Scientist: How does a helical minibinder grip a site made mostly of loops, where greasy side chains lie among charges and exposed backbone? The target is a peptidase C39-like domain-containing protein from Dickeya.

The target sequence, possibly a single domain, is: MPNVFAQYTEKQPFGSESCGAFSLAALINARNAGPLNSPTGSNIYSEVIHKQSSLPVGYPPLFKGSDPRSLPSTLVALGIARGFACAQVTHTSAVPAALAPLIPAEITLIGTTASVQEKETYKLQDLLGSNGYYLALVDEGNHWIAIVRDASGLYAYDPANGSSGTATVTDNDITGAVSHTFSGVLIHFAA

The starting binder is: NEEIREYFKRLRNKIRDFEIFLVEGLKKVKSPESLKTFFYLFLFYLSSFRSFFRQLRDYLKENFQ

Predicted starting complex, target first:
Amino acid sequence: MPNVFAQYTEKQPFGSESCGAFSLAALINARNAGPLNSPTGSNIYSEVIHKQSSLPVGYPPLFKGSDPRSLPSTLVALGIARGFACAQVTHTSAVPAALAPLIPAEITLIGTTASVQEKETYKLQDLLGSNGYYLALVDEGNHWIAIVRDASGLYAYDPANGSSGTATVTDNDITGAVSHTFSGVLIHFAA
Amino acid sequence: NEEIREYFKRLRNKIRDFEIFLVEGLKKVKSPESLKTFFYLFLFYLSSFRSFFRQLRDYLKENFQ
């Protein structure tokens, strides 16, 4: 099967901050052979809201309340709870200056549930070189997308419009079926 | 319609979060380093609003040609 996301066409509600949740739901649906949309992006977003209801002091309001942005630590935890075995979080020099101060707190929240690496010098193509399931922070930290590498190729899903298909990586640009620029946070769940 | 009502509810919440950030964030500025952090987060909120309004534009194009 070429595009692993072909059957998953959910789209986040416009104006919502649920892109991380919908991207994670896309990865879960791409991995599982079970019923389509089990879970939905909205199902995952309810879990994000709940998990981020008790964040440590120092997190900005963007990550709290009834319409929070998804944190890497939350997406890791929810992915593992849904059956992904191993996770690695990579922070690169592309992390927006506004978000970089949160990295130590995120590492603490991740704890032992994932490995964490820091890459000052990197090629995104190399970070996406292993088979598996990825969540990529994109567009100056304003968006999340889902990426899968398997034996047939590299595929991406964009929760903003529900589009998916073959992806091409050039420097930090992820193009093809999507059009985004990598923003320094990559979550990798092993195949 | 309901999608439009929810969008403007989210806008109201986003404006409130920005006001909280401004008030509480300025209280925490005690040094050149904390001023720089505040400034970058301020710019990030502006980019977040730009992204939010782009979603409305795209919705209108898709639904009201």

Colleague: All structures and outcomes here come from computation, not measurement. The binder lays two helices across the site. Each variant is made from, and compared with, the best design so far, which is the baseline.

Scientist: What does asparagine 13 to arginine do, in the binder's first helix?

Colleague: Predicted affinity rises, and this becomes the baseline. The asparagine only grazes target Ser66, whereas the longer, positive arginine forms a salt bridge with target Asp67. Contacts shift elsewhere too, with binder Phe21 settling against target Pro60 and Pro61, so the gain need not come from the charge pair itself.

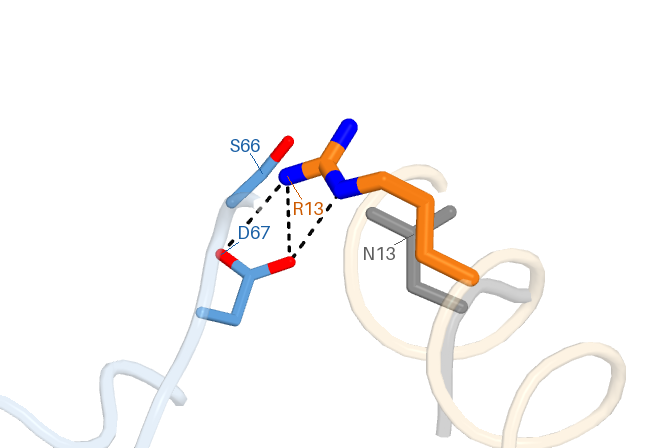
Asparagine 13 to arginine, with the old side chain gray, the new one orange, and target Ser66 and Asp67 blue. Dashes in these pictures mark polar contacts in a single prediction; the discussion ignores those that don't recur across predictions.

Scientist: And serine 47 to alanine with leucine 56 to tryptophan, both in the second helix?

Colleague: The pair is predicted to be harmful and is dropped. Alanine lacks the hydroxyl with which binder Ser47 hydrogen-bonds to target Asn142. Tryptophan rests on target Phe14, as leucine does. Either the lost bond or the added bulk could be responsible.

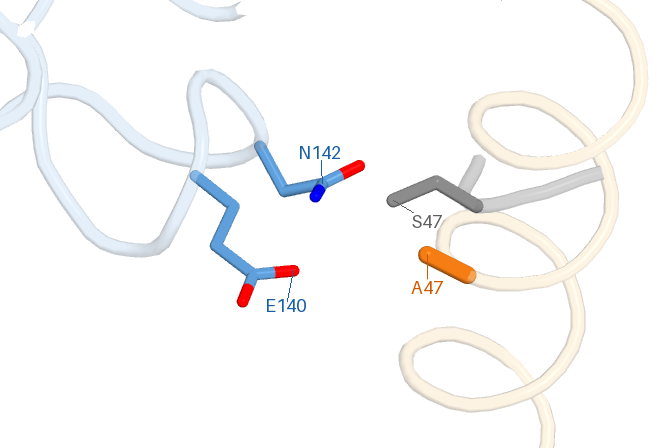
Serine 47 to alanine, beside target Glu140 and Asn142.

Scientist: What about phenylalanine 44 to tyrosine, in the second helix?

Colleague: By the model, this variant is more likely to bind, so it is carried forward. The phenylalanine sits among target Leu62, Ala98, Leu99 and Gly141. Tyrosine keeps most of that packing, reaches target Phe63 and Arg69, and hydrogen-bonds to Arg69 and the Gly141 backbone. The pocket seems to suit a greasy ring with a polar tip, since the added hydroxyl finds partners.

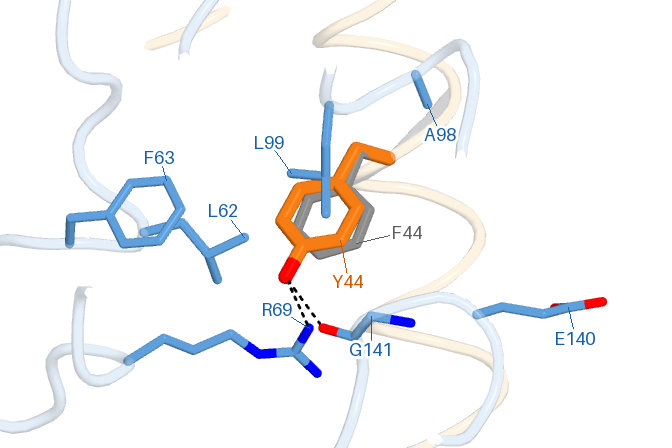
Phenylalanine 44 to tyrosine, among target Leu62, Phe63, Arg69, Leu99 and Gly141.

Scientist: Suppose we change aspartate 17 to alanine and serine 48 to aspartate, one in each helix.

Colleague: Predicted affinity falls, and the baseline stands. Alanine gives up most of binder Asp17's contact with target Pro61. Binder Ser48 lies against target Leu62, while the aspartate replacing it forms a salt bridge with target Arg69 but also approaches target Glu17. Repulsion between the acids may outweigh the bridge, though neither mutation is tested alone.

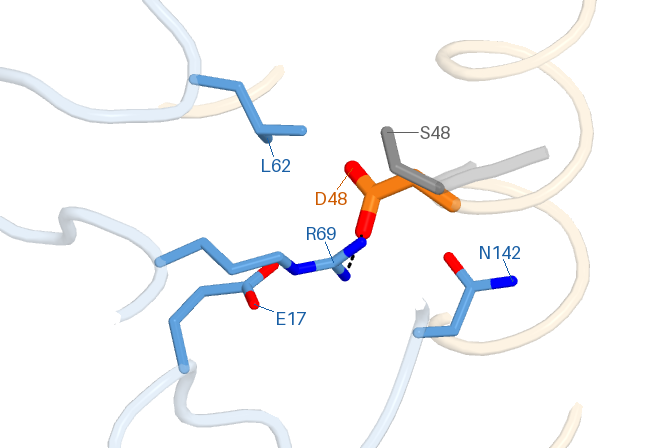
Serine 48 to aspartate, with target Glu17, Leu62, Arg69 and Asn142.

Scientist: How about aspartate 17 to serine with serine 51 to tyrosine, again one in each helix?

Colleague: Together they are predicted to be helpful, and both join the baseline. Binder Ser51 touches target Asn142; tyrosine keeps that contact and extends to target His143, adding packing and a hydrogen bond. Binder Ser17 only brushes target Pro61 and Leu62. The ring's longer reach is a plausible explanation, but removing the aspartate's charge could also contribute.

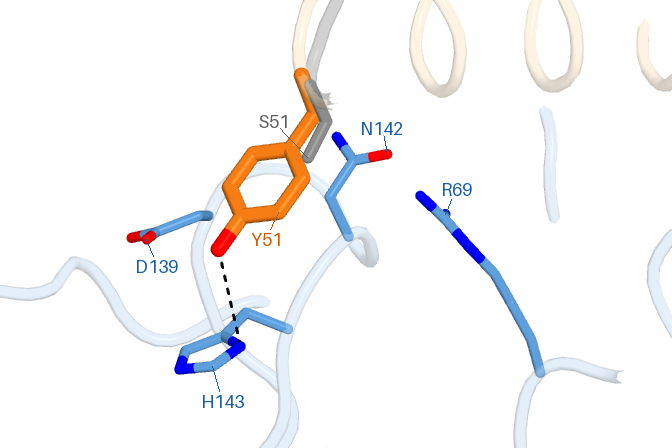
Serine 51 to tyrosine, near target Arg69, Asp139, Asn142 and His143.

Scientist: What happens with arginine 13 to isoleucine?

Colleague: Predicted affinity is about level, so arginine stays. Isoleucine loses the salt bridge to target Asp67 and makes only glancing contact with that residue and Ser66. The bridge therefore looks dispensable in this baseline, and the contacts don't fully explain arginine's earlier advantage over asparagine.

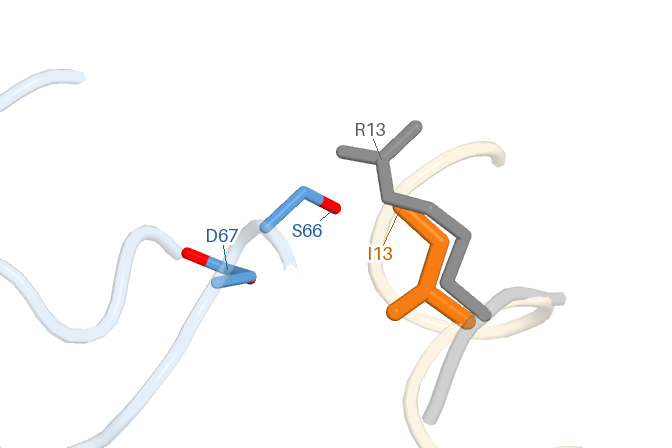
Arginine 13 to isoleucine, beside target Ser66 and Asp67.

Scientist: And tyrosine 7 to phenylalanine, in the first helix?

Colleague: It is predicted to be harmless, but brings no gain and isn't kept. Either ring lies against target Phe14 and Gly15. That suggests the ring supplies the contact here, with little help from the hydroxyl.

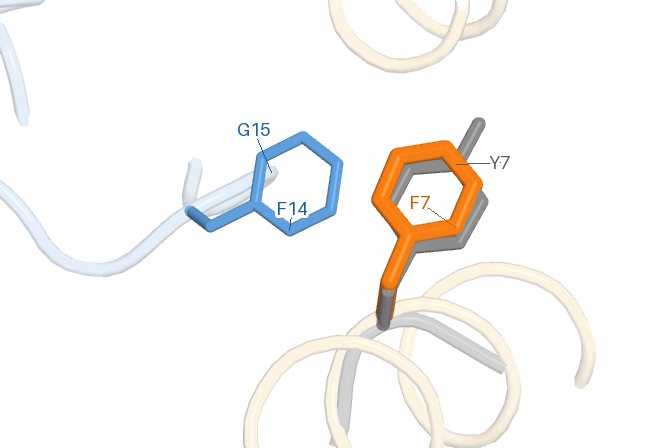
Tyrosine 7 to phenylalanine, next to target Phe14 and Gly15.

Scientist: What about arginine 10 to histidine with lysine 28 to alanine, in that same helix?

Colleague: The model finds this about as likely to bind, and the baseline is unchanged. Histidine stays against target Gly15 and Ser16, trading arginine's hydrogen bond to the target Phe14 backbone for one to target Asp67. Binder Arg13 meanwhile loses its salt bridge. Binder Lys28 only skims target Val57 and Gly58, so alanine has little contact to give up.

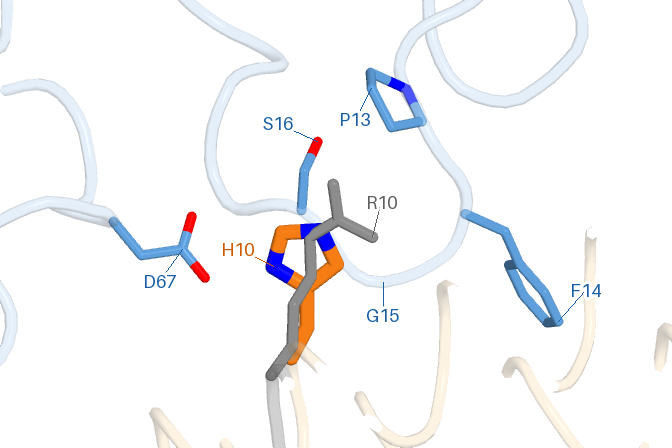
Arginine 10 to histidine, with target Pro13, Phe14, Gly15, Ser16 and Asp67.

Scientist: And arginine 10 to histidine alone?

Colleague: Predicted affinity again holds steady, and arginine is retained. The same exchange of hydrogen bonds appears, so one may compensate for the other. Binder Tyr51 also loses its hydrogen bond to target His143 without evident cost, which cautions against crediting that bond for the earlier gain.

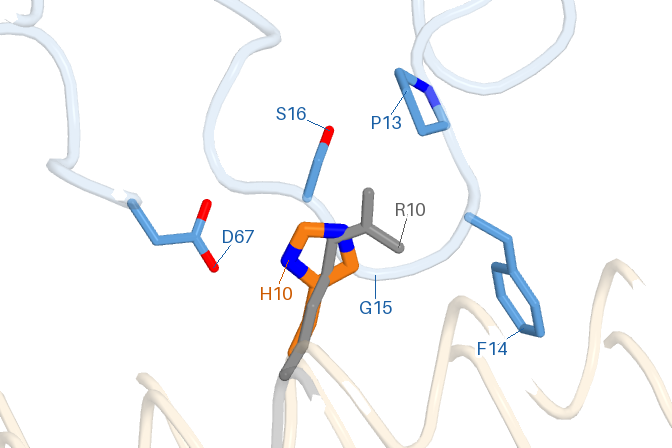
Arginine 10 to histidine, beside target Asp67 and the loop from Pro13 to Ser16.

Scientist: What comes of serine 48 to proline with tyrosine 59 to phenylalanine, in the second helix?

Colleague: Predicted affinity falls sharply, and neither is kept. In this baseline, binder Ser48 lightly touches target Leu62, Arg69 and Asn142. Proline presses against Arg69, but it lacks the backbone hydrogen a helix needs and may distort this one. Binder Phe59 also loses the tyrosine's contact with target Phe14. Proline is the stronger chemical suspect, although the pair leaves the blame unresolved.

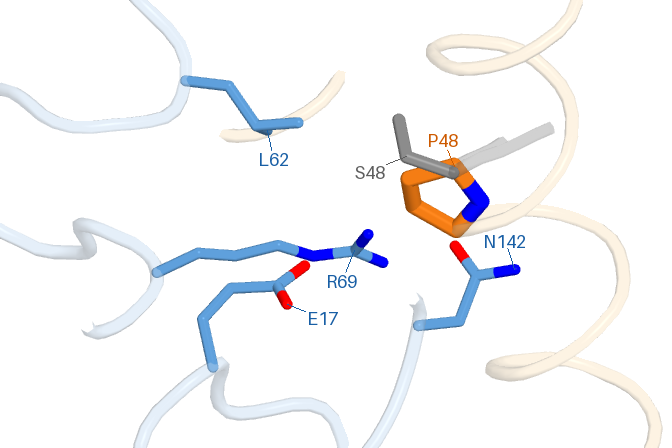
Serine 48 to proline, among target Glu17, Leu62, Arg69 and Asn142.

Scientist: Suppose tyrosine 7 to phenylalanine is paired with tyrosine 40 to leucine, in the second helix.

Colleague: The combination is predicted to be harmless, leaving the baseline in place. Binder Phe7 still meets target Phe14 and Gly15, and leucine covers target Ala98 and Pro101 as binder Tyr40 does. Those nonpolar residues, on a target helix, apparently accept a branched side chain as readily as a ring.

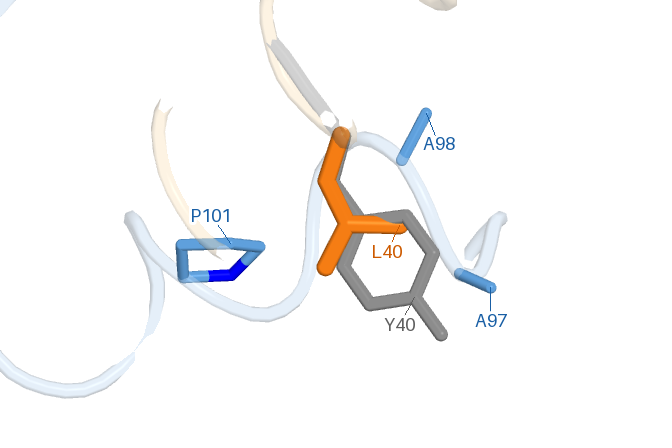
Tyrosine 40 to leucine, beside target Ala97, Ala98 and Pro101.

Scientist: What about tyrosine 7 to phenylalanine with arginine 10 to histidine?

Colleague: There is little change in predicted affinity, so neither is adopted. Binder Phe7 keeps its contact with target Phe14 but loses Gly15, and binder His10 again bonds to target Asp67. Binder Arg13 loses its salt bridge while binder Glu3 gains one with target Lys11. This region seems able to rearrange among comparable sets of contacts.

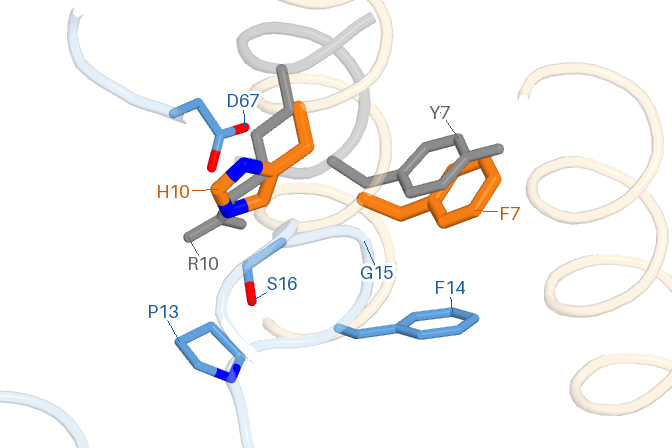
Arginine 10 to histidine and tyrosine 7 to phenylalanine, with target Phe14, Gly15, Ser16 and Asp67.

Scientist: How does tyrosine 40 to leucine fare by itself?

Colleague: By the model it is about as likely to bind as the baseline, which stays. Leucine again preserves the contacts with target Ala98 and Pro101, so its tolerance doesn't depend on the mutation at binder position 7.

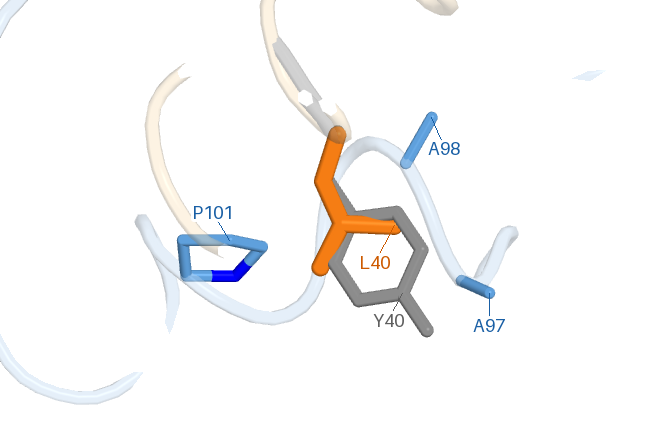
Tyrosine 40 to leucine, with target Ala97, Ala98 and Pro101.

Scientist: And phenylalanine 21 to tyrosine, in the first helix?

Colleague: That is predicted to be neutral, and phenylalanine remains. Both rings lie against target Pro60 and Pro61, and proline rings often pair well with aromatic faces. Unlike at binder position 44, the added hydroxyl gains no hydrogen bond to the target, which may be why the same substitution achieves nothing here.

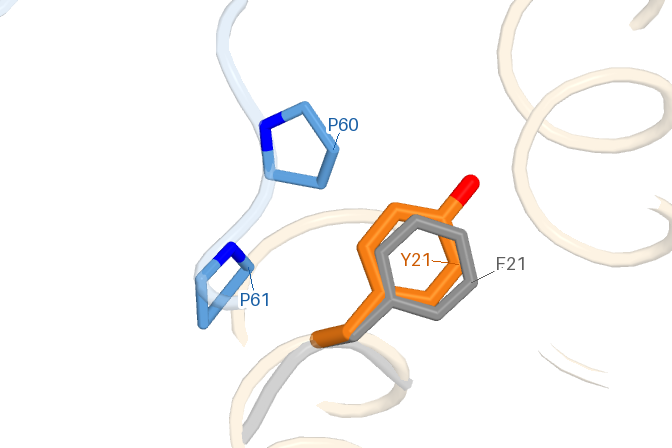
Phenylalanine 21 to tyrosine, next to target Pro60 and Pro61.

Scientist: What does tyrosine 45 to alanine do, in the second helix?

Colleague: Predicted affinity hardly moves, and the baseline holds. The tyrosine rests against target Pro61 and Leu62 and hydrogen-bonds to the Leu62 backbone, while alanine has no lasting contact. Binder Ser48 picks up contact with Leu62, but the contacts don't really explain why so large a loss is tolerated.

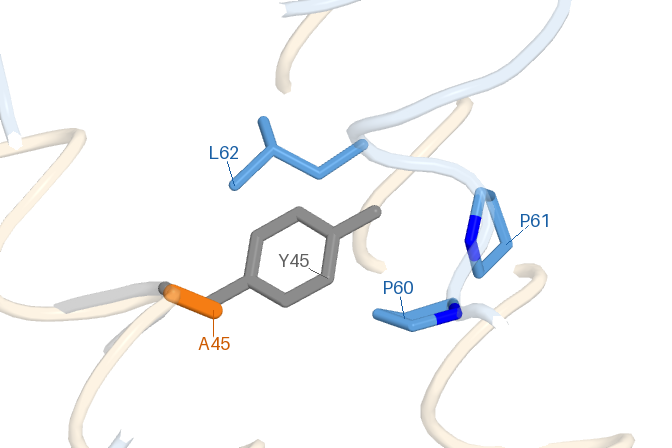
Tyrosine 45 to alanine, beside target Pro60, Pro61 and Leu62.

Scientist: And tyrosine 45 to asparagine?

Colleague: This too is predicted to be harmless, and isn't carried forward. The small polar side chain only just reaches target Leu62. Taken with the alanine variant, it suggests that binder Tyr45 contributes less than its contacts imply.

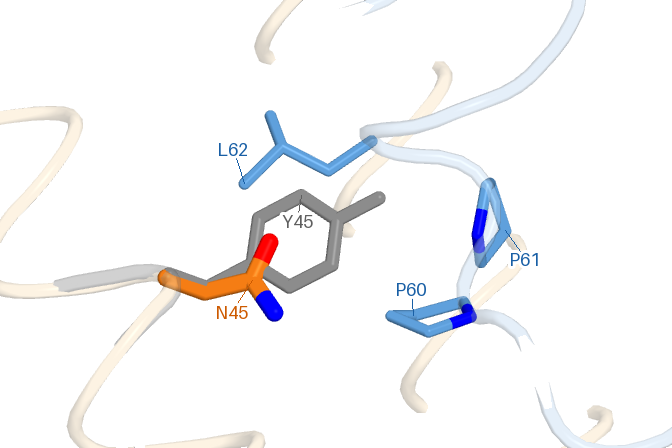
Tyrosine 45 to asparagine, with target Pro60, Pro61 and Leu62.

Scientist: What about tyrosine 40 to asparagine?

Colleague: Predicted affinity is much the same, so tyrosine stays. Asparagine touches target Ala97 and Ala98 and gives up Pro101. With aromatic, aliphatic and polar side chains all faring alike, this position appears undemanding.

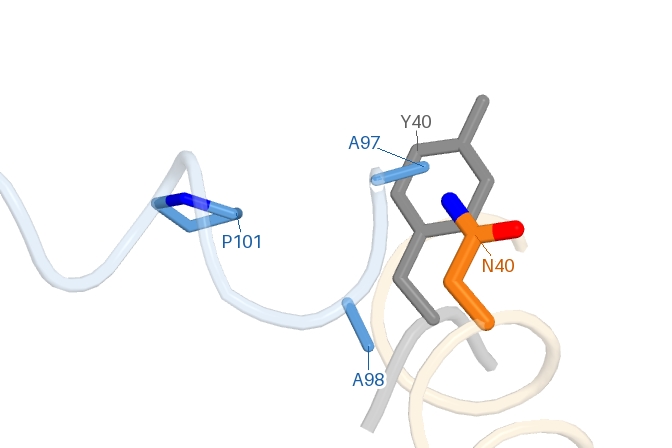
Tyrosine 40 to asparagine, near target Ala97, Ala98 and Pro101.

Scientist: Which design comes out best overall?

Colleague: The one combining asparagine 13 to arginine, aspartate 17 to serine, phenylalanine 44 to tyrosine and serine 51 to tyrosine. By the model it is far more likely to bind than the start, and its interface is predicted with confidence.

Its sequence is: NEEIREYFKRLRRKIRSFEIFLVEGLKKVKSPESLKTFFYLFLYYLSSFRYFFRQLRDYLKENFQ

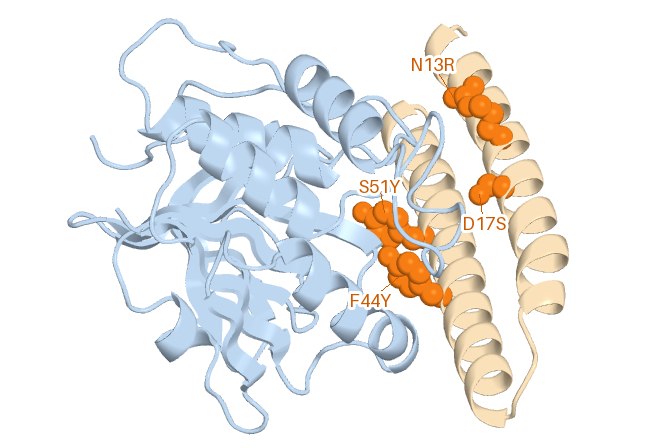
The whole final complex, with the target pale blue, the binder pale orange and the side chains that differ from the start as orange spheres.

Scientist: So what does this target want from a binder?

Colleague: The predictions most clearly favor tyrosine at binder position 44, with its ring among target Leu62, Phe63 and Leu99 and hydrogen bonds to Arg69 and the Gly141 backbone. They also favor binder Tyr51, reaching target Asn142 and His143, together with binder Ser17. Arginine is preferred to asparagine at binder position 13, though isoleucine later serves about as well.

Around these, the modelled binder sets Tyr7, Leu56 and Tyr59 against target Phe14, and an aromatic ring at position 21 against target Pro60 and Pro61. Binder Lys14, Arg50 and Arg54 pair with target Glu17, Glu140 and Asp139, respectively, although no variant tests those bridges. Binder positions 7, 10, 28, 40 and 45 tolerate the substitutions tried.

The predictions favor keeping the small serines at binder positions 47 and 48. They argue against an acid at 48, near target Glu17, and especially against a proline there, within the helix. Each of those warnings comes from paired mutations, so tryptophan at 56, alanine at 17 and phenylalanine at 59 in the binder also remain under suspicion.